The target is methylated-DNA--protein-cysteine methyltransferase.

Target sequence: MAVTQYQERVYTLLRQIPSGKVSSYAALSKALDSSPRAVGGALRRNPFAPEVPCHRIICADGSIGGFKGEPQDAPSGVNQTEKLRLLESEGVLFDERGQLLDTTRWWSEFEV

Starting nanobody, numbered sequentially: QVQLAESGGGLVQPGGSLRLSCSASGGDFEDYAMGWYRQAPGKQRELVASISEYPVEYTNYADSVKGRFTISRDNVEKRVYLEMNNLKPEDTAVYYCNAKLQVVEYWGQGTQVTVSS

All structures and binding outcomes here are computer predictions rather than measurements.

## Mutant 1

Changing the nanobody's Ser52 to Phe, in CDR2, is predicted to weaken binding greatly. Serine rests against target Cys59, whereas the mutant cannot be placed reliably on the target. The site probably lacks room for an aromatic ring.

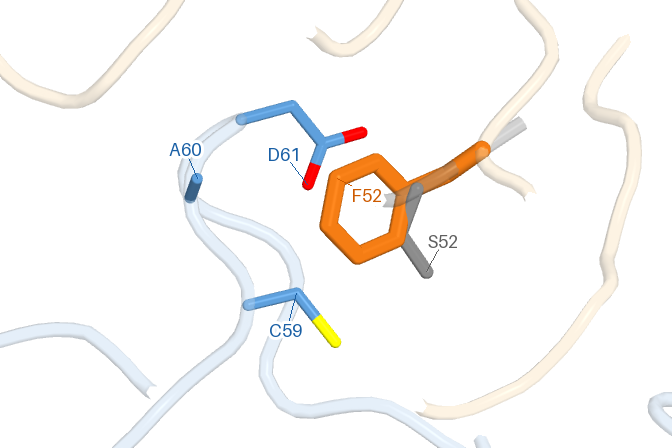
Ser52 to Phe beside Cys59, Ala60 and Asp61, with the old side chain gray, the new one orange and target residues blue. Dashes in these pictures mark polar contacts in a single prediction; only those that persist from model to model count as bonds in the text.

## Mutant 2

Asp28 to Ser in CDR1, with Glu53 to Val in CDR2, is expected to reduce affinity sharply. Asp28 forms a salt bridge with target Lys30, and Glu53 hydrogen-bonds to the target backbone at Ala26 and Ala60. The mutant has no dependable binding mode, and either loss could be responsible.

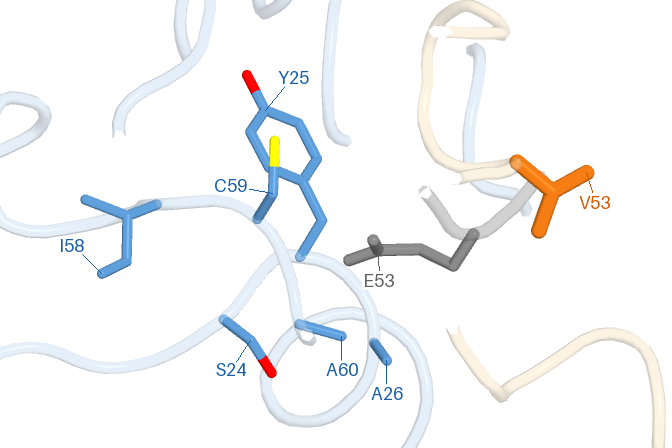
Glu53 to Val near target Ala26, Cys59 and Ala60.

## Mutant 3

Glu53 to Ile alone is predicted to weaken binding severely, again leaving the placement uncertain. Isoleucine could offer nonpolar contact with target Ala26, Cys59 and Ala60, but cannot replace the carboxylate's hydrogen bonds. That polar anchoring appears important.

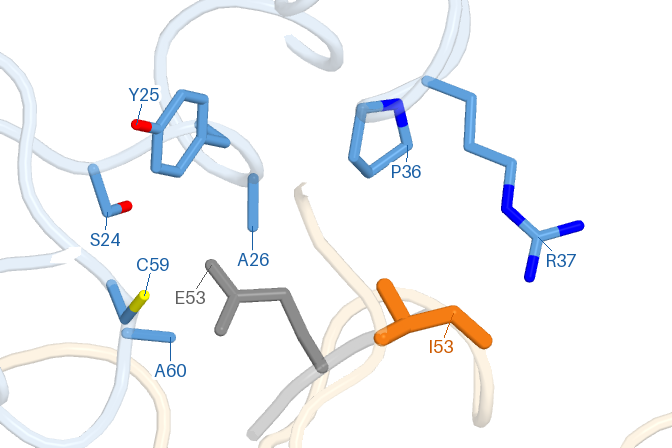
Glu53 to Ile among target Tyr25, Ala26, Cys59 and Ala60.

## Mutant 4

Asp31 to Asn in CDR1 and Val103 to Asn in CDR3 are together expected to enhance affinity. Asn31 keeps the contact with target Ala26 and adds Lys30. Asn103 trades valine's packing against target Trp106 for a hydrogen bond to the backbone of target Thr103. Neutral amides seem to suit these sites, though their contributions are not separated. This mutant becomes the current lead.

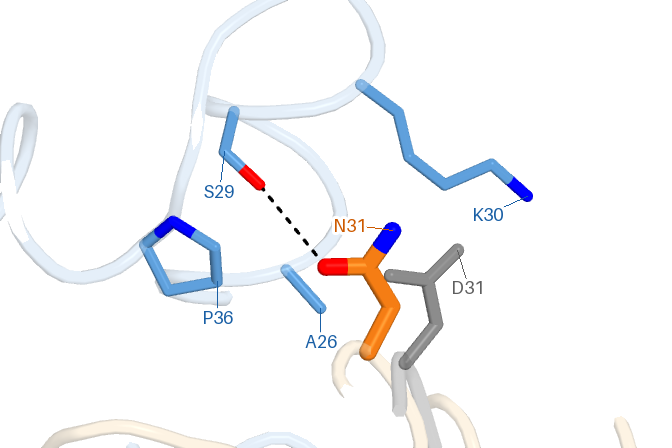
Asp31 to Asn beside target Ala26, Ser29, Lys30 and Pro36.

## Mutant 5

A large drop in affinity is predicted for Glu30 to Ile in CDR1 with Leu101 to Gly in CDR3. Position 30 loses a faint contact with target Pro36. Leu101 lightly brushes target Ser24, Ala26, Ala27, Lys30 and Ala60, while glycine grazes only Ala60. Backbone hydrogen bonds from Gln102 to target Ala60 and Asn103 to target Thr103 also vanish, perhaps because glycine loosens CDR3.

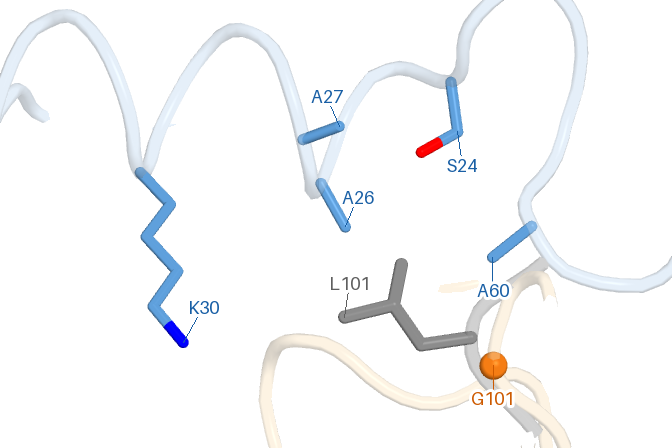
Leu101 to Gly near target Ala26, Lys30 and Ala60.

## Mutant 6

Ser50 to Gly in CDR2, paired with Lys100 to Glu in CDR3, is expected to reduce affinity greatly. Ser50 skims target Asp61 and Lys100 lies against it, but the mutant finds no reliable position. Repulsion between Glu100 and Asp61 is plausible, although Gly50 may contribute.

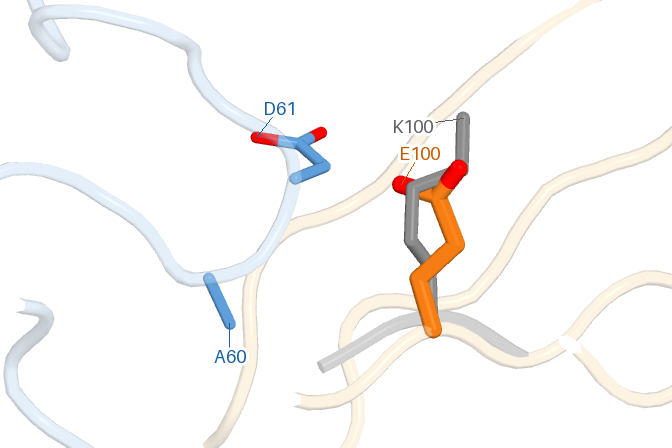
Lys100 to Glu near target Ala60 and Asp61, with the mutant overlaid on the earlier pose.

## Mutant 7

Pro55 to Thr in CDR2 is predicted to strengthen binding. Proline sits against target Pro36 and Arg37, yet threonine makes no lasting contact, and neighboring Val56 leaves target Tyr25 and Ala74. Instead, Asn31 and Glu53 reach target Pro36, and Tyr54 meets Tyr25. Removing proline's constraint may let the loop settle differently. The current lead now carries Asn31, Thr55 and Asn103.

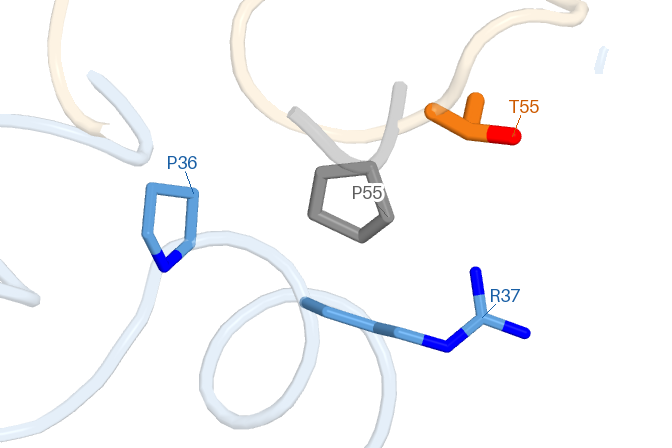
Pro55 to Thr beside target Pro36 and Arg37.

## Mutant 8

Reverting Thr55 to Pro while changing Val56 to Gly leaves predicted affinity about the same. Proline regains target Pro36 and Arg37, and neither residue at 56 holds a contact. Tyr58 exchanges its hydrogen bond to the target's Gly66 backbone for one to Asp73 and meets Pro75. These shifts may balance out, and the current lead is retained.

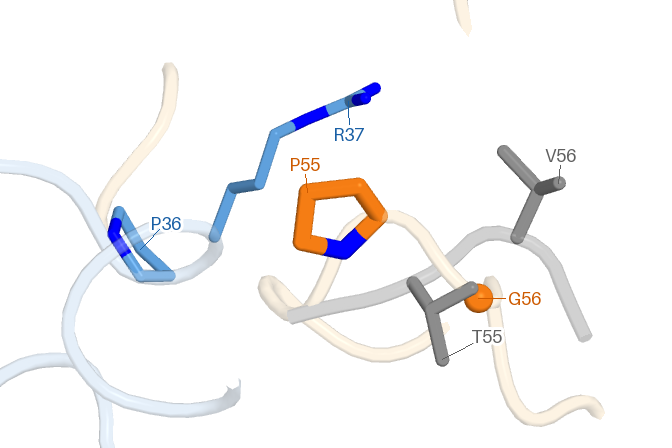
Thr55 to Pro and Val56 to Gly, with target Pro36 and Arg37.

## Mutant 9

Leu101 to Asn is expected to reduce affinity. In the current lead, leucine nestles against target Ala26 and Lys30. Asparagine only grazes Ala60, and adjacent Gln102 stops packing against target Ser24. This patch seems to prefer a sizeable hydrophobic side chain.

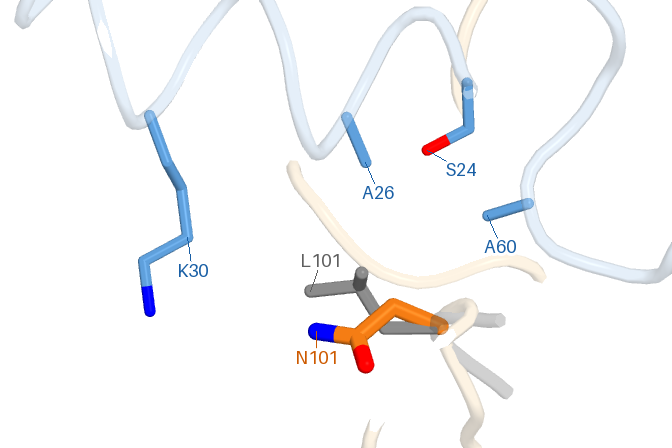
Leu101 to Asn near target Ser24, Ala26, Lys30 and Ala60.

## Mutant 10

Binding is predicted to weaken with Asn31 to Asp plus Asn103 to Tyr. Asp31 gains a salt bridge to target Lys30 but gives up Ala26, Pro36 and a hydrogen bond to Ser29. Tyr103 engages target Thr103 and Trp106, which Asn103 now only brushes, while Tyr58 loses its bond to target Gly66. Asparagine's broader fit at 31 may outweigh a charge pair, but neither mutation is isolated.

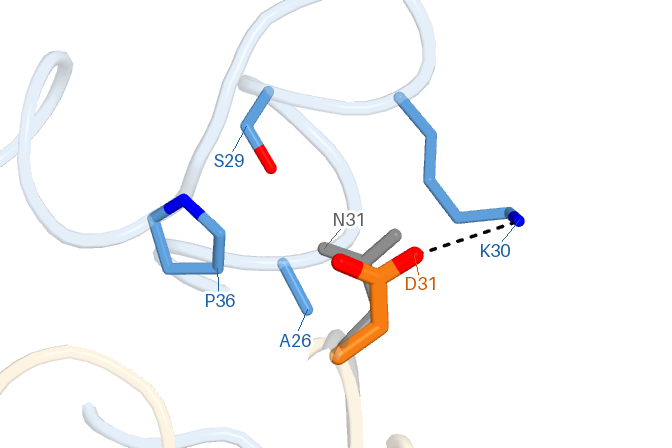
Asn31 to Asp beside target Ala26, Ser29, Lys30 and Pro36.

## Mutant 11

Glu57 to Ile with Tyr58 to Ser, both in CDR2, is expected to leave affinity essentially unchanged. Serine abandons tyrosine's packing against target Cys59, Gly65, Gly66 and Pro71, and its backbone hydrogen bonds to Gly66 and Glu70. However, where Glu57 only skims Pro71, Ile57 covers target Tyr25, Cys59, Gly65 and Pro71. Framework Asp63 also pairs with target Arg97. These gains apparently compensate, and the current lead stands.

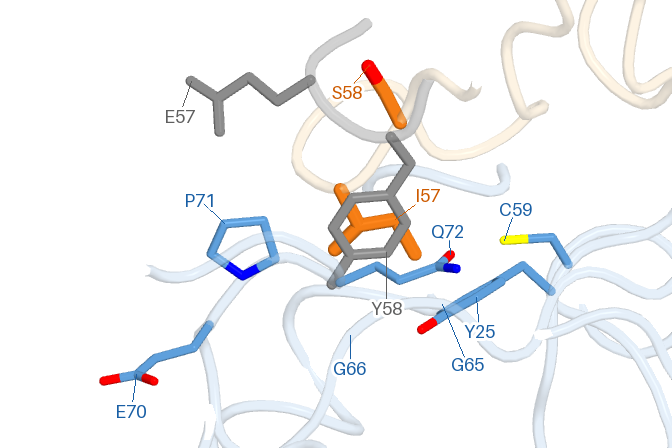
Glu57 to Ile and Tyr58 to Ser near target Tyr25, Cys59, Gly65 and Pro71.

## Mutant 12

Val56 to Gly alone is predicted to weaken binding greatly. Neither residue holds the target, so the effect looks indirect: Asn31 loses target Ser29 and Pro36, and Tyr54 trades target Tyr25 for Pro36. Glycine is tolerated beside Pro55 in mutant 8, suggesting that it makes the loop too flexible beside threonine.

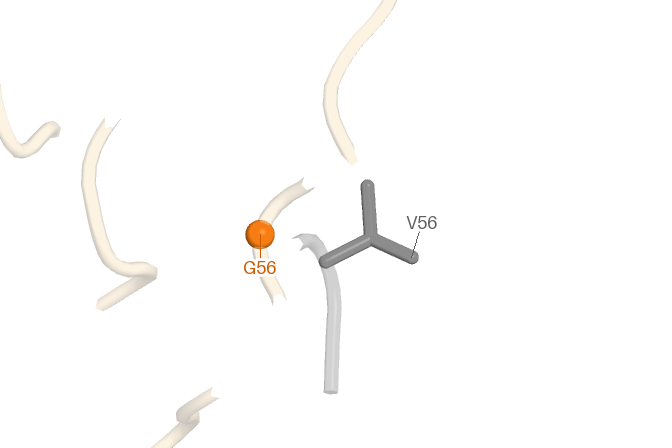
Val56 to Gly, with no target residue close enough to draw.

## Mutant 13

Lower affinity is expected from Tyr58 to Lys. Lysine makes only glancing contact with target Gly65 and Gly66, losing Cys59, Pro71 and the backbone hydrogen bonds. A flexible, charged chain probably covers this glycine-rich loop less well than a flat ring.

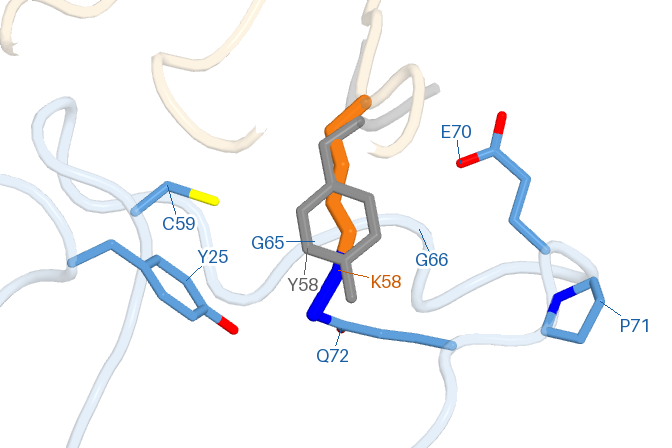
Tyr58 to Lys near target Gly65, Gly66, Glu70 and Pro71.

## Mutant 14

Tyr58 to Arg is predicted to weaken binding. Arginine merely brushes target Cys59 and Gly66, and Tyr54 loses target Arg37. Like lysine, it forms no salt bridge with nearby target Glu70, so positive charge seems a poor substitute for tyrosine's packing.

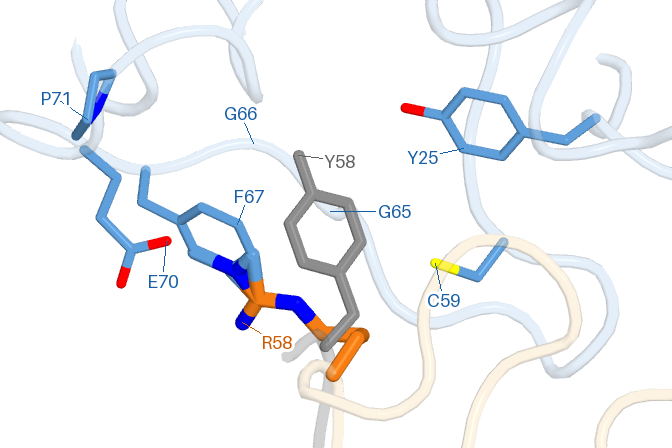
Tyr58 to Arg near target Cys59, Gly66 and Glu70.

## Mutant 15

Combining Val56 to Gly with Glu57 to Ile is expected to reduce affinity steeply. With Tyr58 present, Ile57 only grazes target Gln72. Asn31 loses target Ala26, Ser29 and Pro36, despite new packing by Tyr54, Tyr58 and Asn103. The pattern resembles Gly56 alone, which isoleucine apparently cannot offset.

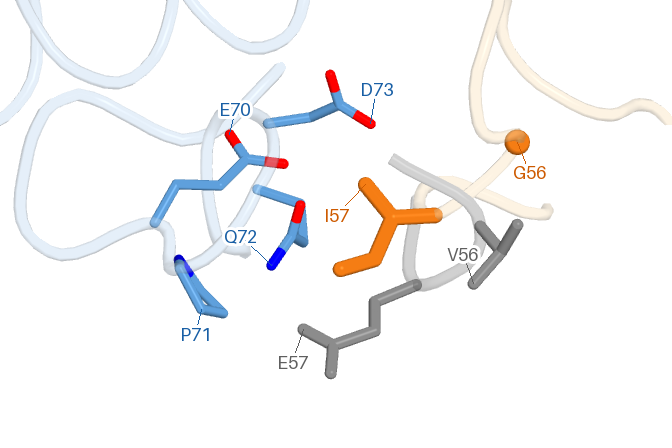
Val56 to Gly and Glu57 to Ile, with target Glu70, Pro71, Gln72 and Asp73.

## Mutant 16

For Val56 to Gly with Tyr58 to Ser, much weaker binding is predicted. Ser58 hydrogen-bonds to target Gln72 but surrenders tyrosine's broad footprint, with no Ile57 to fill in. Tyr54 gains target Pro36, while Asn31 loses target Lys30. Gly56 alone already carries a large predicted penalty, so serine's share is unclear.

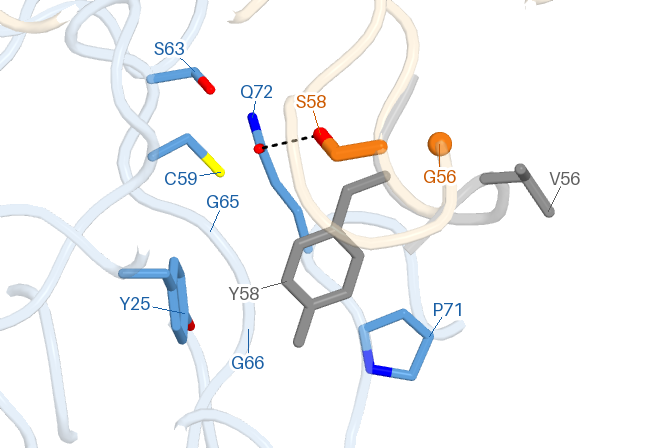
Val56 to Gly and Tyr58 to Ser, with target Cys59, Gly65, Gly66 and Gln72.

## Mutant 17

Ser50 to Arg with Leu101 to Phe produces no clear change in predicted affinity. Arg50 turns a faint contact with target Asp61 into a salt bridge. Phe101 keeps target Ala26 and Lys30 and adds Ala27, but Gln102 loses its hydrogen bond to the target's Trp107 backbone. That loss may cancel the gains, and the current lead stays.

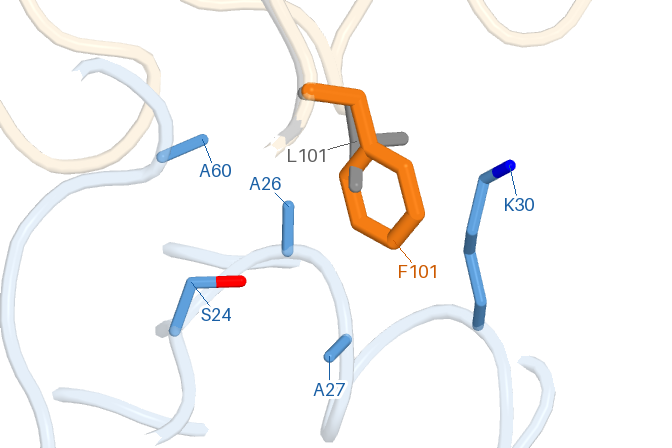
Leu101 to Phe beside target Ala26, Ala27 and Lys30.

## Mutant 18

Tyr54 to Arg in CDR2 and Gln102 to Val in CDR3 are predicted to weaken binding drastically. Tyr54 lies against target Tyr25, Arg37 and Gly40 and hydrogen-bonds to Arg44, so arginine here risks repulsion. Valine cannot reproduce Gln102's side-chain hydrogen bonds around target Ser23, Ser24 and Trp107. The mutant has no trustworthy placement, and either mutation could explain it.

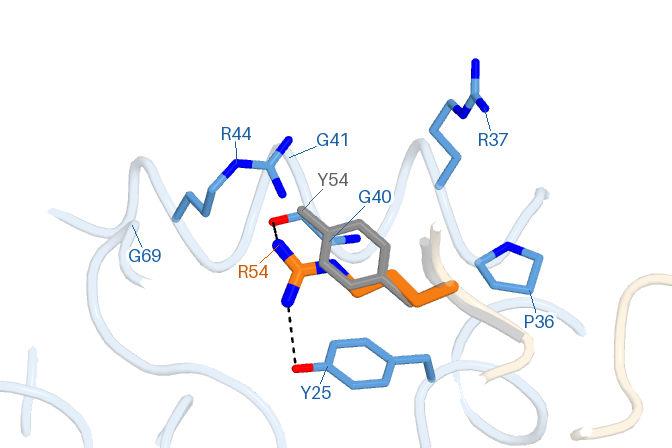
Tyr54 to Arg near target Tyr25, Arg37, Gly40 and Arg44.

## Final design and target preferences

Mutant 7 is the best design overall, carrying Asp31 to Asn, Pro55 to Thr and Val103 to Asn. Its interface is confidently modelled, and it is expected to bind far more strongly than the starting nanobody.

Final sequence: QVQLAESGGGLVQPGGSLRLSCSASGGDFENYAMGWYRQAPGKQRELVASISEYTVEYTNYADSVKGRFTISRDNVEKRVYLEMNNLKPEDTAVYYCNAKLQNVEYWGQGTQVTVSS

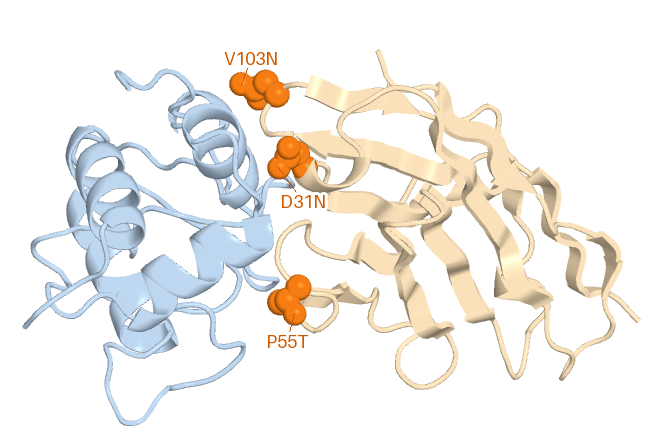
The final complex, with the target pale blue, the nanobody pale orange and side chains that differ from the start as orange spheres.

The predictions favor polar anchors around target Ser23 to Ala26 and Ala60, supplied by Glu53 and Gln102, although only position 53 is tested alone. On the helix bearing target Lys30, they favor Asn31 and a hydrophobic residue at 101, with Asp28 providing a salt bridge. Tyr54 sits between target Tyr25 and Arg44. The target's Cys59, Gly65 and Pro71 patch wants nonpolar cover, from Tyr58 or from Ile57 paired with Ser58. Thr55 with Val56 appears to help through loop shape.

The same predictions argue against bulk at 52, branched hydrophobic residues at 53, positive charge at 58, asparagine at 101 and Gly56 beside Thr55. Paired mutations also caution, less firmly, against glycine at 101, an acid facing target Asp61 and arginine facing target Arg37 and Arg44.